Reading a helical minibinder against a basic, loop-edged site

Begin with an arginine. It sits on a helix of the target, an HTH crp-type domain-containing protein from Paracoccaceae, and it has a lysine next door and another arginine one turn on. What should a binder place opposite such a patch? Every structure and every outcome below comes from a structure prediction model and its scoring of the interface; nothing here is measured.

Target sequence: MARTRAAEVDRDGRTEVLLERFAEHYPIYQYAFVEFVVDHLTDLARSFEGDLQKMLLLAVIGQRRLRAIREAGGDPRAVPAERMSVSASRLADVTGIPRESVRRKLARMEERGWIAQAADGGWFILADESGTDTRVRRDLAEVDLRSRRRVARLVADLEALCDRPGG
Starting binder, an 84-residue minibinder: SFAEFANFAMGMLKVLETAVTVAPELSDDEEDLKETVQNAQSESQELQQIFDQMEKQNDDEEDQELIEEFRRAARELDELLASA

The predicted pose of the binder on its target:
């Protein structure tokens, strides 16, 4: 707890330094960020068969899972499916996707073995007995690798702004 | 600035073009394909409307080339959507 607070203060100070460098070199910052966003979204569009709404639904469910695992101390086996689930109604509300489209897309992802319904009717990402191996992770491994490479390149480019002379 | 917006807008047209280009070959659901095309059409029209509003507020003649590039990209996407 005390260690966590100290780390948060250090992160806030680092954030302020970065914000100053971004403002000082704004055209370079914006070019790098926009290039990353566009490249990432085009890759996701290809990976989800042109269906960015399906990608968005999976992302929301995935974030729910990761949040629940983090809140449980990092052990996915300690998290019941109901704590990782999102209702179709909630998904429609959050994403703005019509309910019929949400239900159809969830059914397709269920058919792939990516998600299932919990006892409360909400949708969660299927995992094996260890709680860490998922069909989603295996099926999207190449996308994840490309995504991690793009993030690493962005971080390197943005950190280089901190090394530039201030004027 | 208008130039920074225009470059982002052209990038978003590329994302829509990618989605519409791959969907017919990869989609296994006719309703999802139809929805993807319709969503791209709606998003392209909205983006073009926003671009028009930003262009009207822009009195810098130096941006004419960027405007022409966006118009060309939007026209190409509209043609792709019509053939899908």
């Amino acid at each position: 707890m005390a260690r966590t607070r100290a780390a948060e203060v250090d992160r806030d100070g680092r954030t302020e330094v970065l914000l100053e460098r971004f403002a000082e070199h704004y055209p370079i910052y914006q070019y790098a960020f926009v290039e990353f966003v566009v490249d990432h979204l085009t890759d996701l569009a290809r990976s989800f068969e042109g269906d960015l709404q399906k990608m968005l639904l999976l992302a929301v469910i995935g974030q729910r899972r990761l949040r629940a695992i983090r809140e449980a101390g990092g052990d996915p086996r300690a998290v019941p499916a109901e704590r990782m689930s999102v209702s179709a109604s909630r998904l429609a509300d959050v994403t703005g996707i019509p309910r019929e489209s949400v239900r159809r897309k969830l059914a397709r992802m269920e058919e792939r073995g990516w998600i299932a319904q919990a006892a409360d009717g909400g949708w969660f990402i299927l995992a094996d007995e260890s709680g860490t191996d998922t069909r989603v992770r295996r099926d999207l491994a190449e996308v994840d690798l490309r995504s991690r490479r793009r993030v690493a390149r962005l971080v390197a480019d943005l950190e280089a702004l901190c090394d530039r002379p201030g004027g | 600035s208008f130039a920074e917006f225009a470059n982002f807008a052209m990038g978003m047209l590329k994302v829509l073009e990618t989605a519409v280009t791959v969907a017919p070959e990869l989609s296994d659901d006719e309703e999802d394909l139809k929805e993807t095309v319709q969503n791209a059409q709606s998003e392209s029209q909205e983006l073009q409307q926003i671009f028009d509003q930003m262009e009207k507020q822009n009195d810098d003649e130096e941006d004419q080339e960027l405007i022409e590039e966006f118009r060309r990209a939007a026209r190409e996407l509209d043609e792709l959507l019509a053939s899908a």

The arginine is target Arg104, beside Lys105 and near Arg108, Ser101 and Lys54. Next to this patch runs a loop, Glu49-Gly50-Asp51, and beyond it a greasy stretch with Val34, Val38 and Leu41. The binder's helix 1 lies along the greasy stretch and its helix 2 faces the basic patch. Each mutant is compared with the current lead, which at first is the starting binder.

1. Q: What happens with Asp29Thr, Glu31Ile and Asp32Asn together? In the binder, loop residue Asp29 forms a salt bridge with target Arg108. On helix 2, Glu31 packs against Arg104, and Asp32 bridges Lys54, Arg104 and Lys105 while sitting close to the like-charged Asp51. A: The mutant is predicted to bind worse, and the lead stays. The model gives it no reliable placement, so its new contacts cannot be read. A likely reason is that three negative charges facing a positive patch are gone.

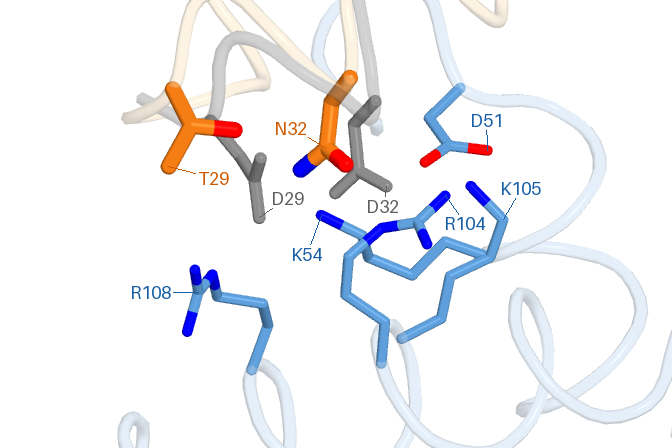
Asp32Asn and Asp29Thr, old side chains gray and new ones orange, laid onto the earlier pose near target Asp51, Lys54, Arg104, Lys105 and Arg108 in blue. Throughout, dashed lines are the polar contacts of just the one model drawn; some don't hold up in repeat predictions, and the text doesn't count them.

2. Q: Can larger, uncharged groups serve here? This mutant carries Glu4Leu, Glu31Trp, Glu35Tyr and Asn39Ser. Glu4, on helix 1, packs on target Tyr26 and Gln30. On helix 2, Glu31 packs on Arg104, Glu35 hydrogen-bonds Ser101 and bridges Arg104 and Lys105, and Asn39 hydrogen-bonds Gln53. A: The set is predicted to be deleterious, and the lead is unchanged. No dependable pose emerges. Tyrosine is polar but uncharged, so it probably cannot replace the salt bridges of Glu35.

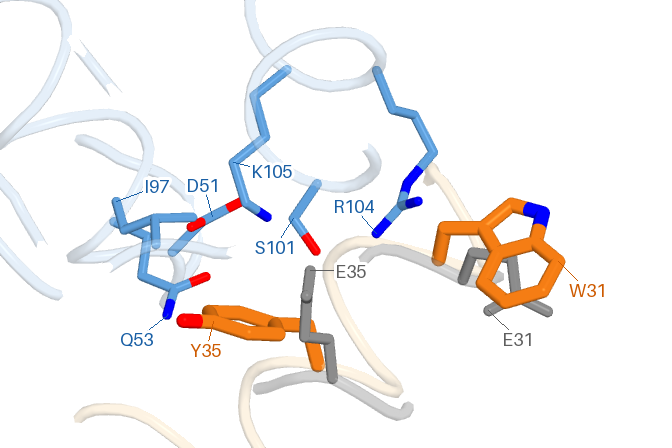
Glu35Tyr and Glu31Trp laid onto the earlier pose, with target Asp51, Gln53, Ile97, Ser101, Arg104 and Lys105.

3. Q: And if the charge at position 35 is reversed? The mutations are Glu4Thr, Thr18Asp, Ala23Tyr and Glu35Arg. Beyond the roles of Glu4 and Glu35 just described, helix 1 residue Thr18 packs on target Thr42 and Arg46, and Ala23 lies lightly against Glu49 and Gly50. A: Predicted binding is weaker, so the lead holds. The binding position is again uncertain. Arg35 would probably be repelled by Arg104 and Lys105, though the other three mutations may share the blame.

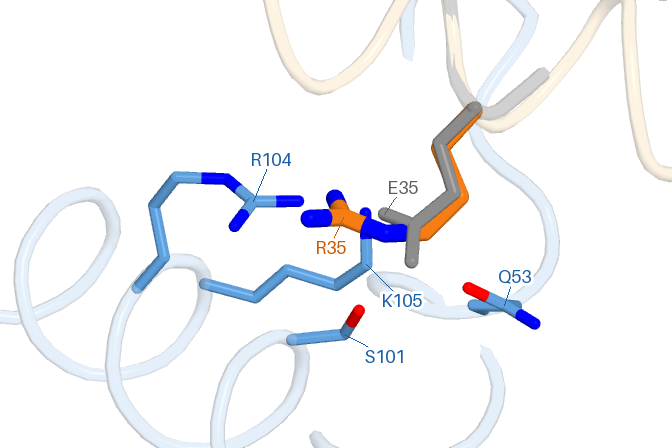
Glu35Arg laid onto the earlier pose, with target Gln53, Ser101, Arg104 and Lys105.

4. Q: What if the acid at position 35 is kept but shortened? Glu35Asp comes with Leu26Glu and Ser27Asn. Leu26, at the end of helix 1, packs on target Glu49, and Ser27, in the loop, only grazes it. A: This mutant is expected to enhance affinity and becomes the current lead. Asp35 keeps the hydrogen bond to Ser101 and both salt bridges, and now also packs on Lys105. Glu26 and Asn27 hold no steady contact. Elsewhere, Ala19 gains Leu52 and Val22 gains Glu49, while Asn39 loses its hydrogen bond to Gln53. The shorter acid evidently still suits the basic patch, but the gain belongs to the trio.

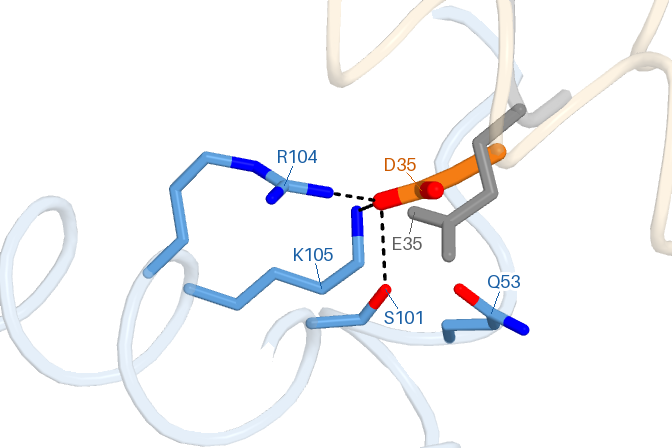
Glu35Asp beside target Gln53, Ser101, Arg104 and Lys105.

5. Q: How does the lead respond to Lys14Arg, Val22Thr, Glu31Gly and Leu33Arg? Val22, on helix 1, packs on target Arg46 and Glu49, and Glu31 packs on Arg104. Lys14 and Leu33 have no steady contact. A: The mutant is predicted to be beneficial and takes over as lead. Thr22 keeps both of its neighbors, Gly31 touches Arg104 only lightly, Arg14 brushes Val38, and Arg33 stays free. These contacts do not explain the improvement.

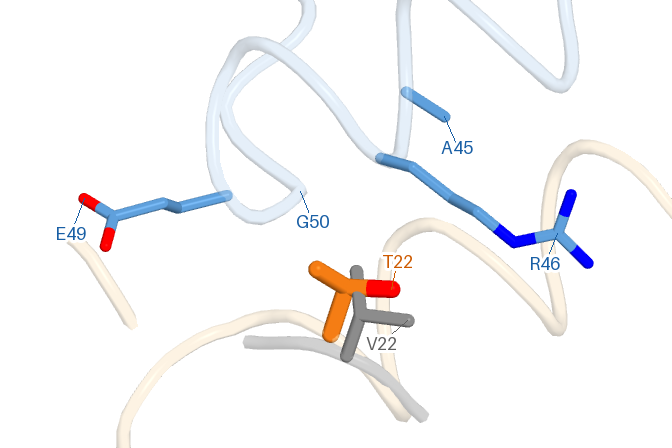
Val22Thr beside target Ala45, Arg46, Glu49 and Gly50.

6. Q: What do Glu4Leu, Phe8Tyr, Val15Pro and Asp35Met do? Glu4 packs on target Tyr26 and Gln30, Phe8 on Val34 and Val15 on Leu41, all from helix 1, while Asp35 holds Ser101, Arg104 and Lys105. A: The mutant is predicted to be strongly deleterious, and the lead stays. Its placement cannot be trusted. One plausible cause is the proline, which fits poorly inside a helix.

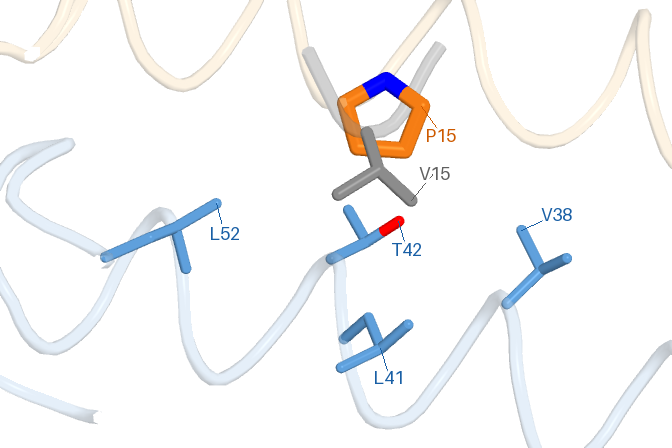
Val15Pro laid onto the earlier pose, with target Val38, Leu41, Thr42 and Leu52.

7. Q: Does helix 1 accept Phe8Gly, Val15Ile and Ala23Glu? Phe8 packs on target Val34, Val15 on Leu41, and Ala23 rests lightly by Glu49 and Gly50. A: Predicted binding is far weaker, and the lead is kept. No clear pose survives. Glycine has no side chain to cover Val34, which may account for part of the loss.

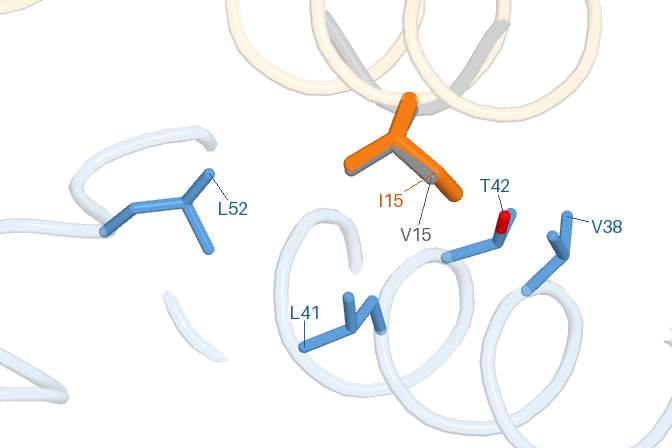
Val15Ile laid onto the earlier pose, with target Val38, Leu41, Thr42 and Leu52.

8. Q: Can a lysine stand at position 35? Asp35Lys arrives with Glu4Asn and Ala23Gln. The residues replaced are the acid holding Ser101, Arg104 and Lys105, the partner of Tyr26 and Gln30, and the small neighbor of Glu49 and Gly50. A: It is expected to reduce affinity greatly, so the lead remains. The model cannot settle on a pose. Like charges at the basic patch are a probable cause.

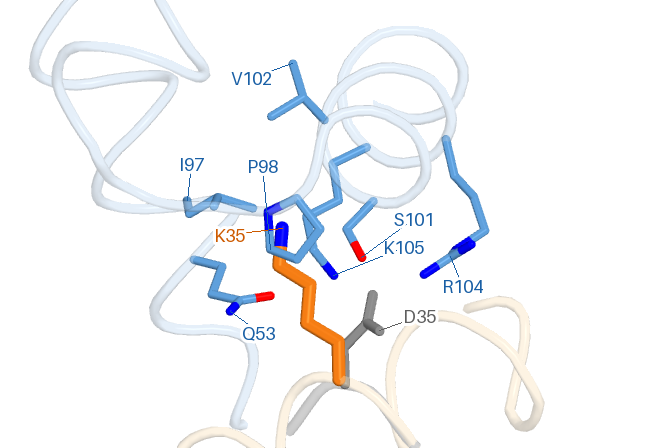
Asp35Lys laid onto the earlier pose, with target Gln53, Ile97, Pro98, Ser101, Val102, Arg104 and Lys105.

9. Q: What follows from Phe8Arg, Ala19Asn, Ala23Gly and Asp32Pro? Phe8 covers target Val34, Ala19 packs on Gly50 and Leu52, and Ala23 sits lightly by the loop. Asp32 bridges Arg104, Lys105 and Arg108, with Asp51 close by. A: The mutant is predicted to bind much worse, and the lead stands. Its contacts are unreadable. Proline carries no charge, so the bridges of Asp32 are presumably lost.

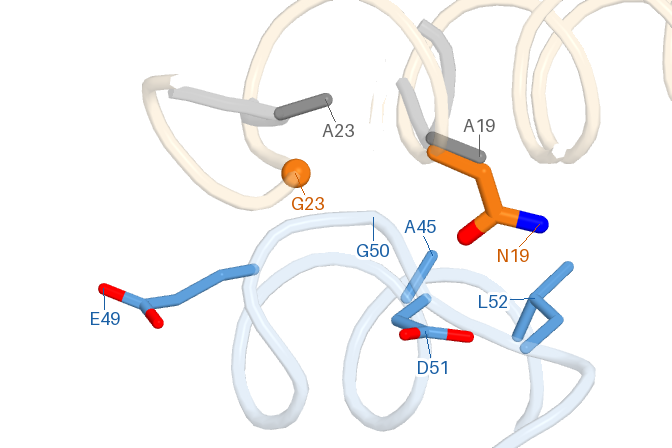
Ala19Asn and Ala23Gly laid onto the earlier pose, with target Ala45, Glu49, Gly50, Asp51 and Leu52.

10. Q: Does a mutation far from the target matter? Glu62Gly, on helix 3, is made alone, and Glu62 has no steady contact with the target. A: It is predicted to be neutral, and the lead is not replaced. Gly62 has no steady contact either, which fits the result.

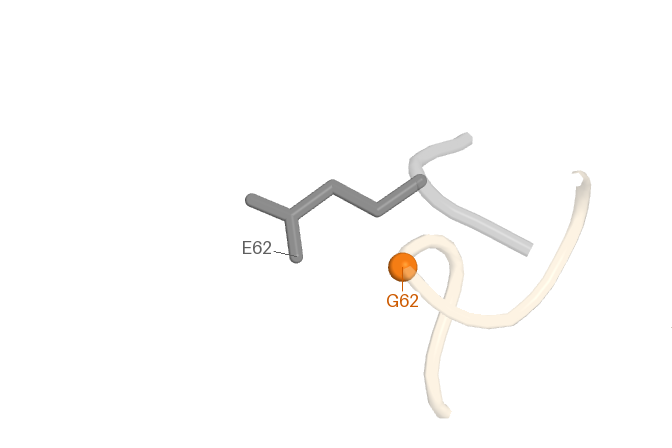
Glu62Gly, with no target residue close enough to be drawn.

11. Q: How much do close relatives change? The mutations are Met12Leu, Val15Phe, Asp29Glu and Asp32His. Met12 and Val15 pack on target Leu41, Asp29 lightly touches Arg108, and Asp32 bridges Arg104, Lys105 and Arg108. A: Together they are predicted to be very harmful, and the lead holds. The pose is lost. Histidine lacks the negative charge of Asp32, a likely contributor among four changes.

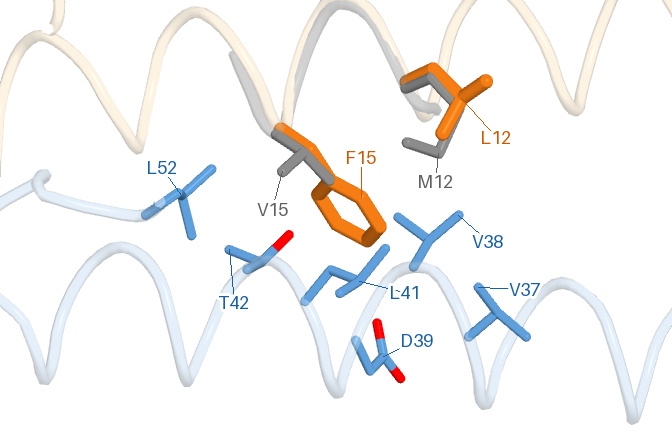
Val15Phe and Met12Leu laid onto the earlier pose, with target Val37, Val38, Asp39, Leu41, Thr42 and Leu52.

12. Q: What if three acids go at once? Asp29Gln, Asp32Ser and Asp35Ser join Ala19Val. The acids face target Arg104, Lys105 and Arg108, and Ala19 packs on Gly50 and Leu52. A: Predicted binding is far weaker, and the lead stays. No firm placement is found. The basic patch has probably lost its charge partners, though Val19 may also play a part.

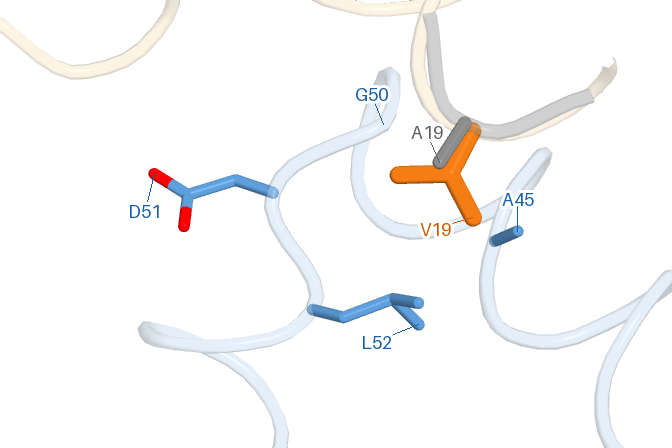
Ala19Val laid onto the earlier pose, with target Ala45, Gly50, Asp51 and Leu52.

13. Q: What comes of Ser1Gly, Phe5Tyr, Leu16Phe and Asn39Gln? Only Asn39 meets the target, lightly, at Gln53. A: The mutant is predicted to bind better and becomes the lead. Gln39 lightly touches Leu52 as well as Gln53, and Phe16 also reaches Leu52. Pro24 now packs on Glu49, while Ala19 lets go of Leu52. Gly1 and Tyr5 stay clear of the target. The longer Gln39 and larger Phe16 may help, but no single mutation can be credited.

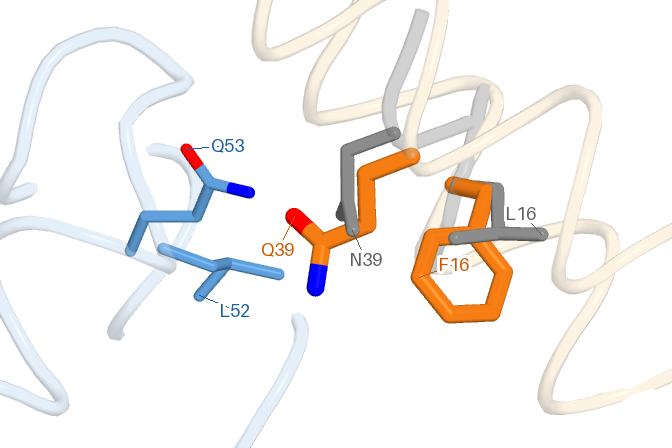
Asn39Gln and Leu16Phe beside target Leu52 and Gln53.

14. Q: Can helix 2 take Gly31Thr, Asp35Asn and Thr36Ser, with Ala23Leu on helix 1? Gly31 makes a hydrogen bond to target Arg104 through its own backbone, and the Thr36 side chain makes one to the backbone of Gly50. Asp35 and Ala23 keep their earlier roles. A: The set is predicted to be highly deleterious, so the lead remains. No trustworthy pose results. Asparagine is close to aspartate in size but uncharged, so lost charge is a reasonable suspect.

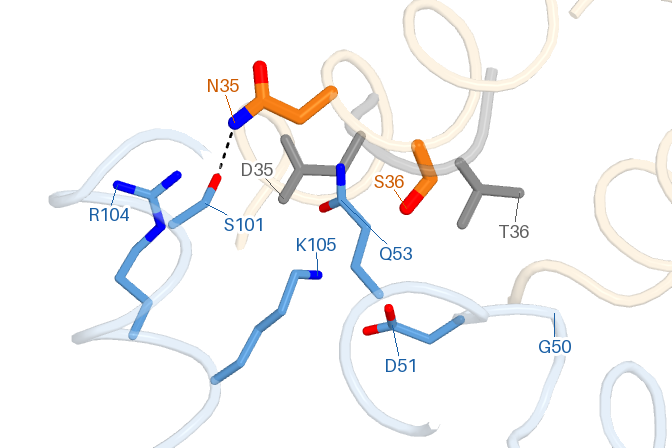
Asp35Asn and Thr36Ser beside target Gly50, Asp51, Gln53, Ser101, Arg104 and Lys105.

15. Q: And Pro24Val alone, near the end of helix 1, where Pro24 packs on target Glu49? A: It is expected to enhance affinity and becomes the lead. Val24 itself has no steady contact. Instead, the Asn27 side chain hydrogen-bonds the backbone of Glu49 and packs on that residue, and Thr22 packs on Gly50 but releases Arg46. Because the mutation stands alone, the effect is its own, probably indirect, through these neighbors.

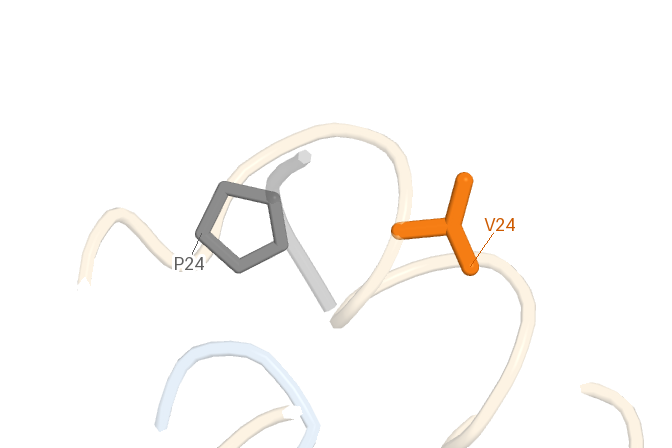
Pro24Val, with the old binder laid onto the new pose and no target residue close enough to be drawn.

This last lead is the best design overall, and it is predicted to bind far better than the starting binder.
Final binder: GFAEYANFAMGMLRVFETAVTTAVEENDDEGDRKDTVQQAQSESQELQQIFDQMEKQNDDEEDQELIEEFRRAARELDELLASA

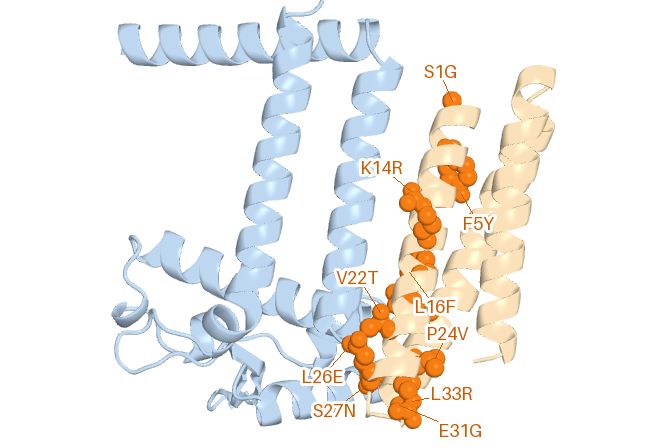
The whole final complex, target pale blue and binder pale orange, with side chains that differ from the start as orange spheres.

What does this target want from a binder? The predictions favor acids opposite Arg104 and Lys105. At position 35, both glutamate and aspartate appear in leads, while every uncharged or basic replacement falls in a worse mutant. Aspartate is likewise favored at 32, and more tentatively at 29. Along the greasy stretch they favor Phe8, Met12 and Val15, and beside the Gly50 loop the small Ala19 and Ala23. Near that loop, Thr22, Asn27 and Thr36 offer modest polar partners, and position 31 does well as glycine. What is best avoided is positive charge at 35, proline within the contacting helices, and swaps at 8, 15 or 23. Most of these warnings come from mutations made together, so the share of each remains uncertain; only Glu62Gly and Pro24Val are tested alone.